The binder covers an exposed β-strand, a neighbouring helix with a hydrophobic face, and several nearby loops on ribose-phosphate pyrophosphokinase from Blastopirellula retiformator.

Target sequence, possibly one domain of the protein: MRSGQSGKAKYAYFKNLDYGEVSEIERFIQTYQQRVIIDLNSNIEKYFGEELDSCMALDYGHSTPGTRTETGQLEYEAKYQGNDEASESLAKMLARAAFEIPFRAHSTVTRCITYIPPTEDKDFHLPRDLAHEMRSQISNPFFKEDVVDATLTIDKESLKNASLEAKVEIWQEIVEADAVELKQDVNGKLVYVVDDLYQSGVTMWSYAKYLKKQGAHAVFGLPCVKSLRDSDNQ

Starting minibinder, 77 residues: SLREIAAKLLGRLQRIPDLSIQSVEIEENKVKIRLLARPKNSPADSIVDIELTQNKNDETGSEEIDALIKIEDVKRQ

Predicted structure:
Amino acid sequence: MRSGQSGKAKYAYFKNLDYGEVSEIERFIQTYQQRVIIDLNSNIEKYFGEELDSCMALDYGHSTPGTRTETGQLEYEAKYQGNDEASESLAKMLARAAFEIPFRAHSTVTRCITYIPPTEDKDFHLPRDLAHEMRSQISNPFFKEDVVDATLTIDKESLKNASLEAKVEIWQEIVEADAVELKQDVNGKLVYVVDDLYQSGVTMWSYAKYLKKQGAHAVFGLPCVKSLRDSDNQ
Amino acid sequence: SLREIAAKLLGRLQRIPDLSIQSVEIEENKVKIRLLARPKNSPADSIVDIELTQNKNDETGSEEIDALIKIEDVKRQ
Repeated sequence: MRSGQSGKAKYAYFKNLDYGEVSEIERFIQTYQQRVIIDLNSNIEKYFGEELDSCMALDYGHSTPGTRTETGQLEYEAKYQGNDEASESLAKMLARAAFEIPFRAHSTVTRCITYIPPTEDKDFHLPRDLAHEMRSQISNPFFKEDVVDATLTIDKESLKNASLEAKVEIWQEIVEADAVELKQDVNGKLVYVVDDLYQSGVTMWSYAKYLKKQGAHAVFGLPCVKSLRDSDNQ
Repeated sequence: SLREIAAKLLGRLQRIPDLSIQSVEIEENKVKIRLLARPKNSPADSIVDIELTQNKNDETGSEEIDALIKIEDVKRQ
């Protein structure tokens, strides 16, 4: 089986399929039905191009307004209730999802995990905790390194409540000023970026732009959930 | 054979919840299957296209079947 992604489409190709491989087609379909492949949407496409090579959420956060998916409930419990079991479950799903990304990349290139840097000066940052737990659950020899810890080196309090355009401007300043401190080098690596929620994509695409500026070979987004709306507010 | 693989695949796919067969097109050396996935707790549908293609290996005379699967998310109407 060979697999890949093109835009919103996921592909699997089986050359000389035998009768026993039919169950692998079924498994591919079941796995990729639940995942959310996220493409560059029209409201931010004028700011970005190819910085993010693939982005796949575990699920939507909500099935309808007011109703959480199972994954969305885990994200809520991990983020707002400090539920360690929910965090561990999400991290297991992220660890599995890292090998499910439909991207044509070199299997021999070193892989590393990072996360969207915290925008608040707090000890708790769910994406960081998830990235470290995810890394601990991966024994694949291509993930040789510890999580690439990241912090913002400038005041970013305004990012949390900013409009889409304001977020773009602030992140452009962050990228131009190299205002991210990475604890390890990302040059030449496949970089997996953990986040808890994907809304408009400004943050994920901006961080990917920074990582590409630092020489990342490819950048993959792994948010736990995608919001129903593409706006960054609420 | 192409028919046996197609029949087995359809039989397994029919059992998946929220997945319905939209069409099956049978040609001499090709079977095209389209399915609609409507997960109950998801805001989006998916279109699943499967193309099974039978080819002959001229050197061995054996029948070879290739499969291409495409999944694309679509907005619910």

Every binding outcome here is computed from the interface of a predicted structure, and nothing is measured.

At the start, the binder's fourth strand forms backbone hydrogen bonds along the target from Lys10 to Leu17. Its first helix lies against target Val22, Ile25 and Ile29, and its Arg12 forms a salt bridge with target Glu26. Each round modifies the template, meaning the best design so far.

## Round 1

K8R+L19F+A67P is predicted to diminish binding sharply. In the template, binder Lys8 hydrogen-bonds to the backbone of target Tyr19, binder Leu19 grazes the target helix, and binder Ala67 pairs with the backbone of target Phe14. The variant cannot be placed reliably. Proline lacks the amide hydrogen used in strand pairing, making it a likely culprit, though its effect is not isolated.

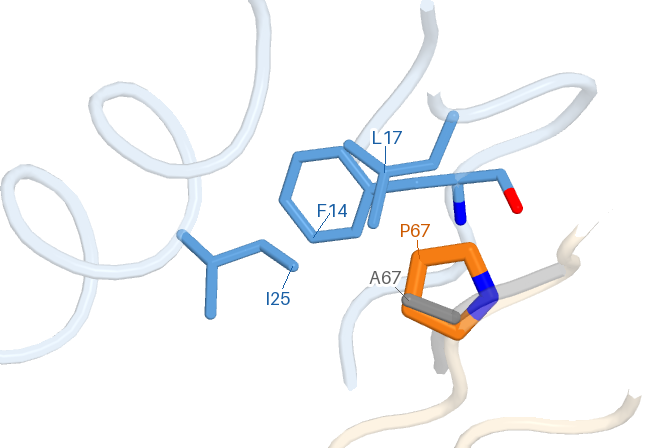
A67P beside target Phe14, Leu17 and Ile25, with the old side chain gray, the new one orange and target residues blue. Only one of the repeated predictions is pictured each time, with dashes for its possible hydrogen bonds; a bond that most other predictions lack is treated as absent in the text.

## Round 2

I65V leaves predicted binding about the same, and the template stays. Both residues form backbone hydrogen bonds with target Asn16 and Leu17. These bonds do not involve the side chain, which probably explains why losing one carbon matters little.

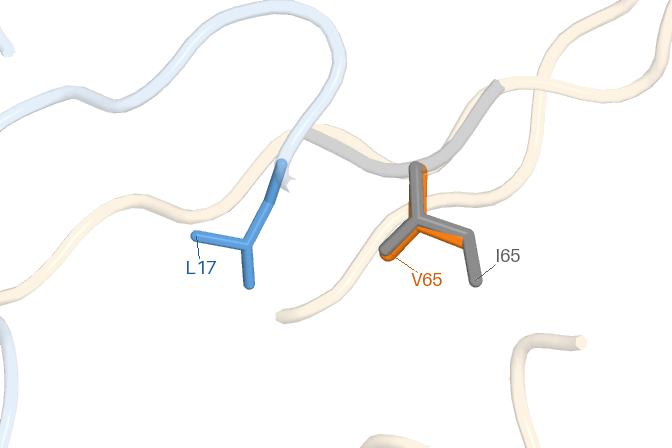
I65V beside target Leu17.

## Round 3

For E4D+A44S+A67L, the predicted effect is negative. Originally, binder Glu4 brushes target Tyr19, while binder Ala44 and Ala67 rest on target Tyr60 and Phe14, respectively. Leucine may fit poorly beside the paired strands, but with three substitutions and no dependable model of the complex, the cause stays open.

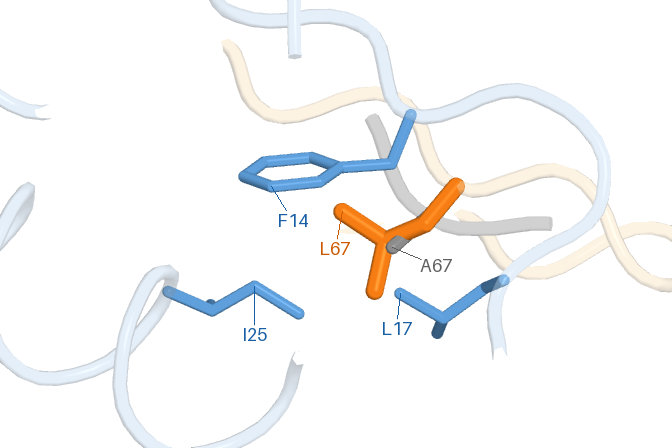
A67L with target Phe14, Leu17 and Ile25.

## Round 4

L13H is predicted to diminish binding. Leucine in the binder's first helix touches target Ile29, whereas histidine lies against target Glu26. Giving up a hydrophobic pairing plausibly costs more than is recovered by new contacts elsewhere, with target Leu17 and Tyr11.

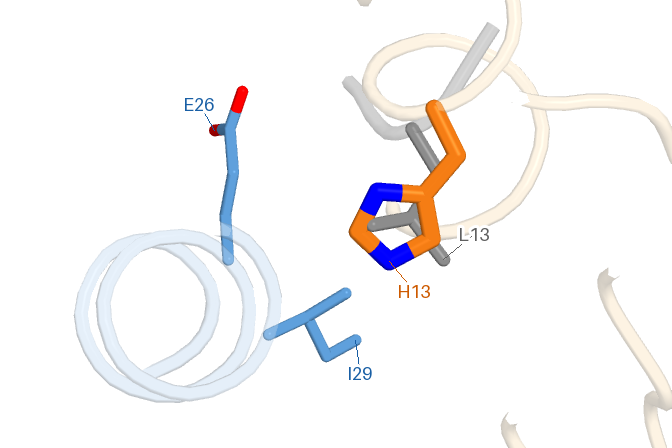
L13H with target Glu26 and Ile29.

## Round 5

The predicted effect of I69L is positive, and this variant becomes the template. Leucine keeps the fourth strand's backbone bond to target Ala12 and still nestles among target Phe14, Ile25, Phe28 and Ile29, although its packing against Ala12 goes.

Moving the side-chain branch one carbon outward may suit this hydrophobic patch. Distant contacts shift too: binder Asp18 gains a backbone hydrogen bond to target Gln33, while binder Leu13 leaves target Ile29. The benefit may therefore not be purely local.

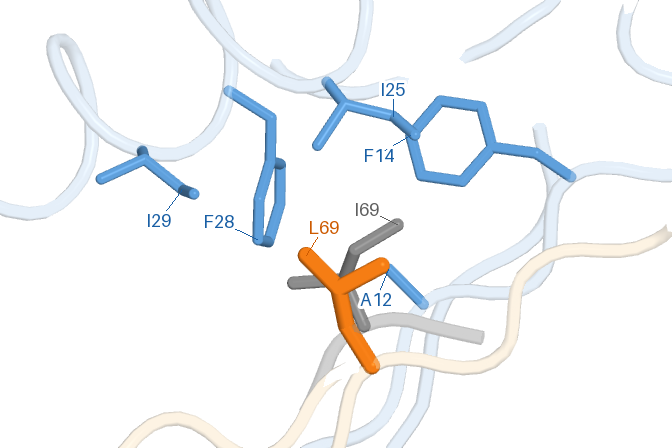
I69L among target Ala12, Phe14, Ile25, Phe28 and Ile29.

## Round 6

R38A+K40R+K70Y is predicted to diminish binding relative to the new template. Binder Lys40, in a loop, has a backbone bond to target Gln33 and a salt bridge to target Asp59. Arginine keeps neither despite its similar charge, and binder Ala38 loses a marginal contact with that glutamine. On the fourth strand, Tyr70 retains target Tyr11 but loses Ala9. A loosened loop is one possible explanation.

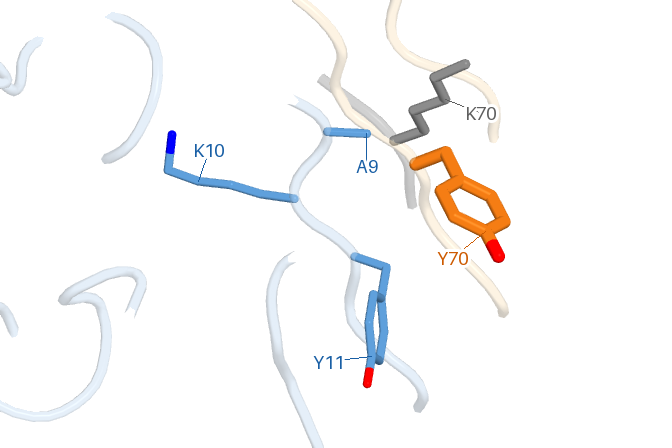
K70Y beside target Ala9, Lys10 and Tyr11.

## Round 7

P43E has a negative predicted effect. The binder's loop proline only skims target Tyr60, and glutamate finds no lasting partner. So small a contact change explains little, although proline's rigidity may help shape the loop.

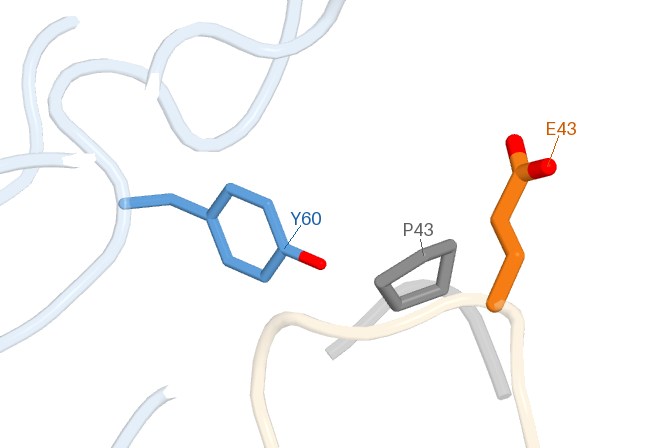
P43E near target Tyr60.

## Round 8

With I71Q, binding is predicted to diminish. Glutamine preserves the strand's backbone bond to target Lys10 and its contact with target Tyr32, but loses target Phe28. A polar amide is probably a poorer partner for that ring than isoleucine. Binder Lys40 also loses its links to target Gln33 and Asp59.

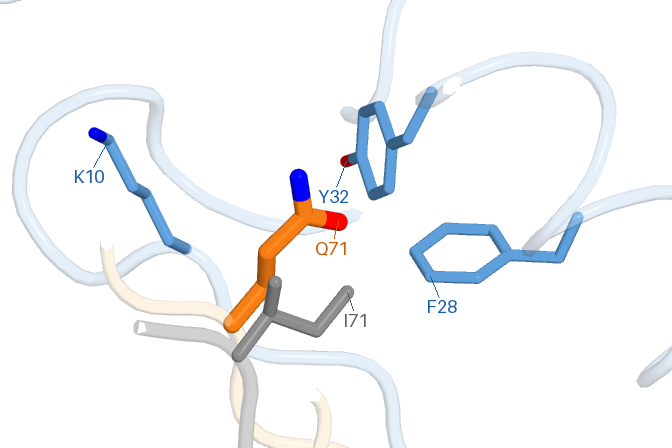
I71Q with target Lys10, Phe28 and Tyr32.

## Round 9

The predicted effect of K40P+N41E+L69Q is strongly negative. In the template, binder Lys40 and Asn41 both engage target Asp59, and binder Leu69 fills the hydrophobic patch. No trustworthy arrangement emerges for the variant. Removing a positive charge and adding a negative one near an aspartate could hurt, as could burying glutamine among nonpolar side chains.

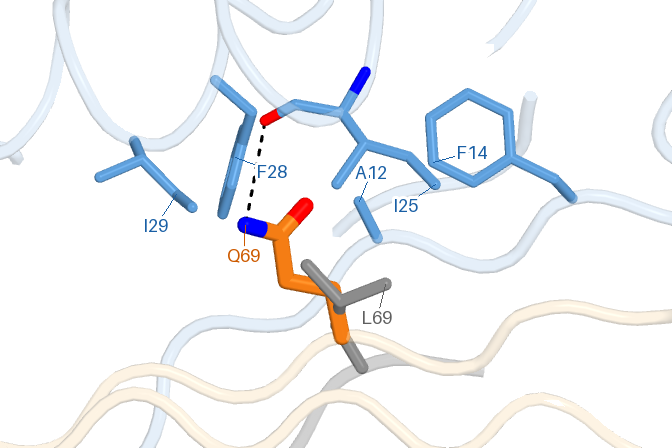
L69Q among target Phe14, Ile25, Phe28 and Ile29.

## Round 10

L9V+L19A+A67F is predicted to diminish binding greatly. Binder Leu9 normally covers target Val22 and Ile25, and binder Leu19 meets target Ile29. Shortening both may uncover the target helix, while phenylalanine at binder position 67 may crowd target Phe14. These remain inferences because the variant's placement is uncertain.

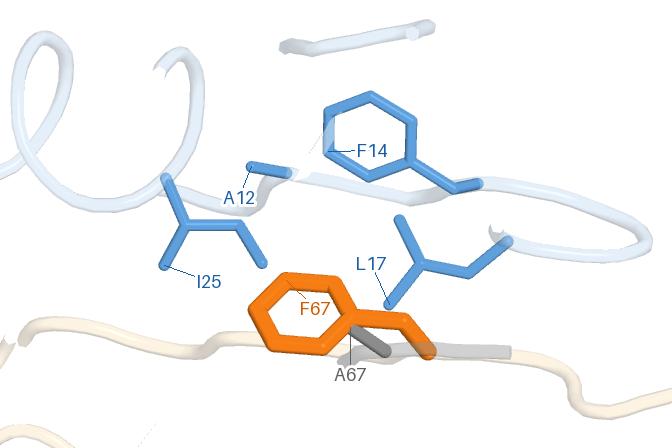
A67F with target Ala12, Phe14, Leu17 and Ile25.

## Round 11

For N41Q+L68R+K70E, the predicted effect is negative. Binder Asn41 hydrogen-bonds to target Asp59 and touches target Thr69, but the longer glutamine hardly engages the aspartate. Binder Arg68 and Glu70 make only glancing contacts where their predecessors rest on target Tyr13 and Tyr11. Both loop and strand lose contacts, so no single substitution can be blamed.

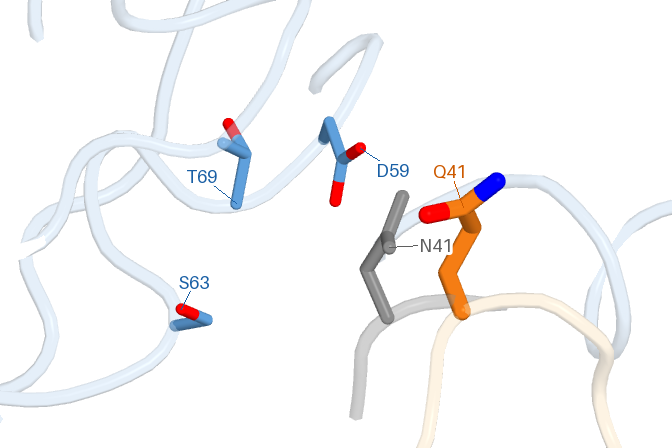
N41Q near target Asp59, Ser63 and Thr69.

## Round 12

I5Q+D66H+L69Y has a strongly negative predicted effect. In the template, binder Ile5 meets target Leu17 and Asp18, and binder Asp66 hydrogen-bonds to target Tyr13 and the Asn16 backbone. The variant yields no reliable complex to inspect. Those interactions may be disrupted, and tyrosine may be too bulky and polar for the site of binder Leu69.

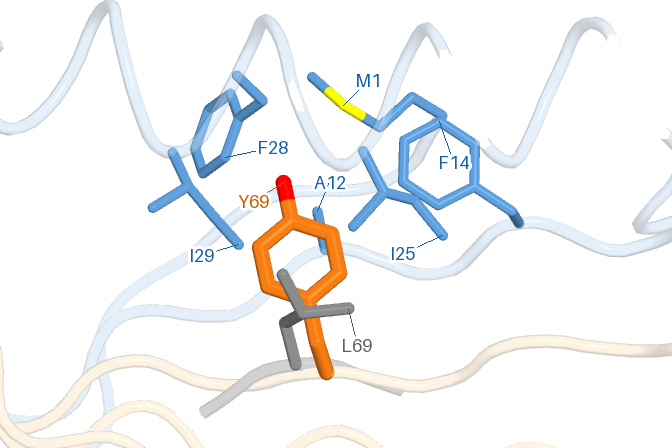
L69Y among target Phe14, Ile25, Phe28 and Ile29.

## Round 13

A44Y+S46G+S62E is predicted to boost binding greatly, and all three substitutions join the template. On the binder's third strand, Tyr44 lightly touches target Tyr60, where alanine has no stable contact, and Gly46 gives up serine's hydrogen bond to target Tyr32. Binder position 62 has no steady partner before or after.

Elsewhere, binder Leu13, Ala37 and Ser42 gain contacts with target Ile29, Tyr32 and Tyr60, respectively. Binder Lys40 loses its backbone bond and salt bridge, and binder Leu69 leaves target Ile25. The binder may settle more comfortably overall, but these mixed changes do not readily explain so large a gain.

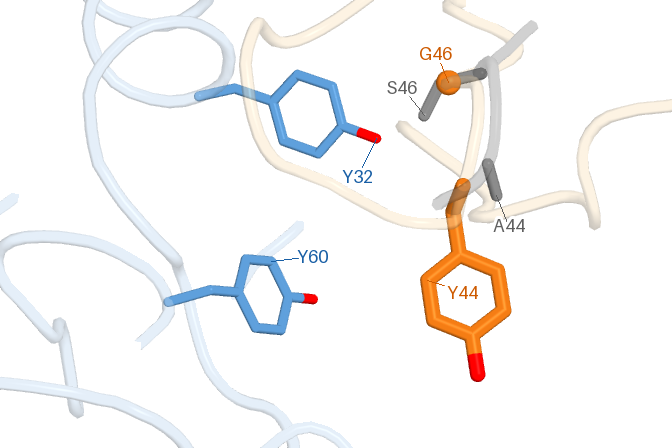
S46G and A44Y with target Tyr32 and Tyr60.

## Round 14

N41D+Y44E+L69Y is predicted to diminish binding sharply. In the template, binder Asn41 hydrogen-bonds to target Asp59, binder Tyr44 brushes target Tyr60, and binder Leu69 sits against target Ala12, Phe28 and Ile29. The new contacts cannot be modelled with confidence. The added acids may repel target Asp59, and L69Y accompanies a large loss for the second time, though again not alone.

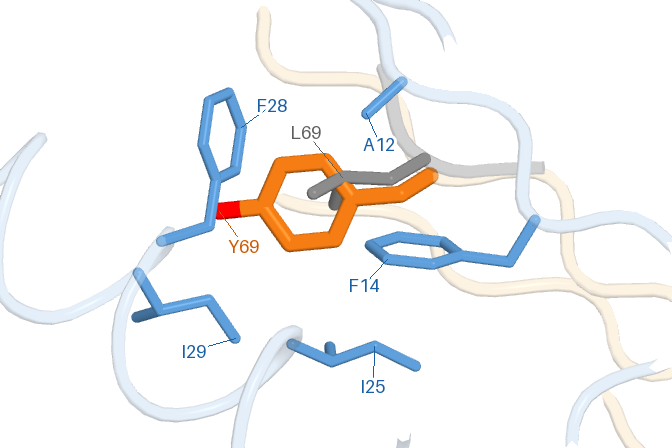
L69Y with target Ala12, Phe28 and Ile29.

## Round 15

The predicted effect of A67E is roughly neutral, so it is not carried forward. Glutamate keeps alanine's backbone bond and packing with target Phe14 and also reaches target Leu17 and Ile25. Meanwhile, binder Asp66 loses target Tyr13, and binder Asp73 approaches the like-charged target Asp39. Gains and losses may cancel. Because a longer side chain fits, size alone cannot explain the earlier losses involving this position.

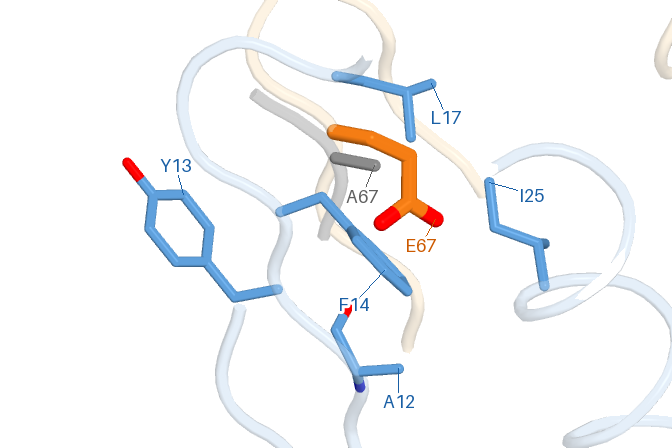
A67E with target Phe14, Leu17 and Ile25.

## The resulting design

The best design is the round 13 template, A44Y+S46G+S62E+I69L, which is predicted to bind far better than the start.

Its sequence: SLREIAAKLLGRLQRIPDLSIQSVEIEENKVKIRLLARPKNSPYDGIVDIELTQNKNDETGEEEIDALLKIEDVKRQ

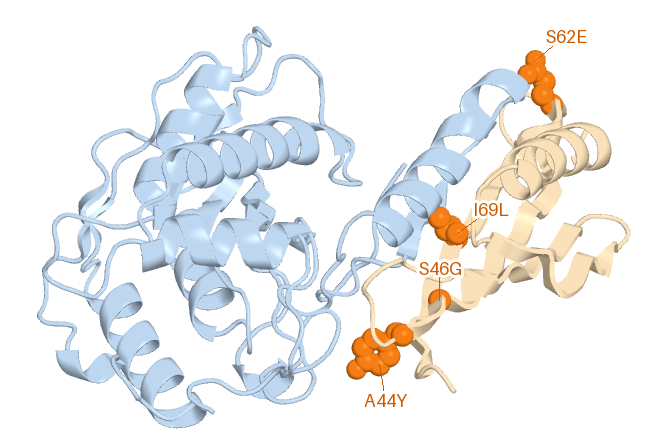
The whole final complex, with the target pale blue, the binder pale orange and side chains that differ from the start as orange spheres.

The predictions favor a binder strand that pairs with the target's backbone through positions 65, 67, 69 and 71. Its side chains do best with leucine at 69 and a hydrophobic residue such as isoleucine at 71. Position 65 accepts isoleucine or valine, and 67 accepts alanine or glutamate.

Against the target helix, the favored design keeps nonpolar binder Leu9, Leu13 and Leu19, of which only Leu13 is tested alone. Binder Lys8, Arg12, Asn41 and Asp66 supply polar contacts, and proline is preferred to glutamate at 43. Binder Tyr44, Gly46 and Glu62 are supported only as a set.

The predictions argue against polar replacements at binder positions 13 and 71. Less directly, from combined substitutions, they also disfavor glutamine or tyrosine at 69, proline or bulky hydrophobic residues at 67, and acidic residues facing target Asp59.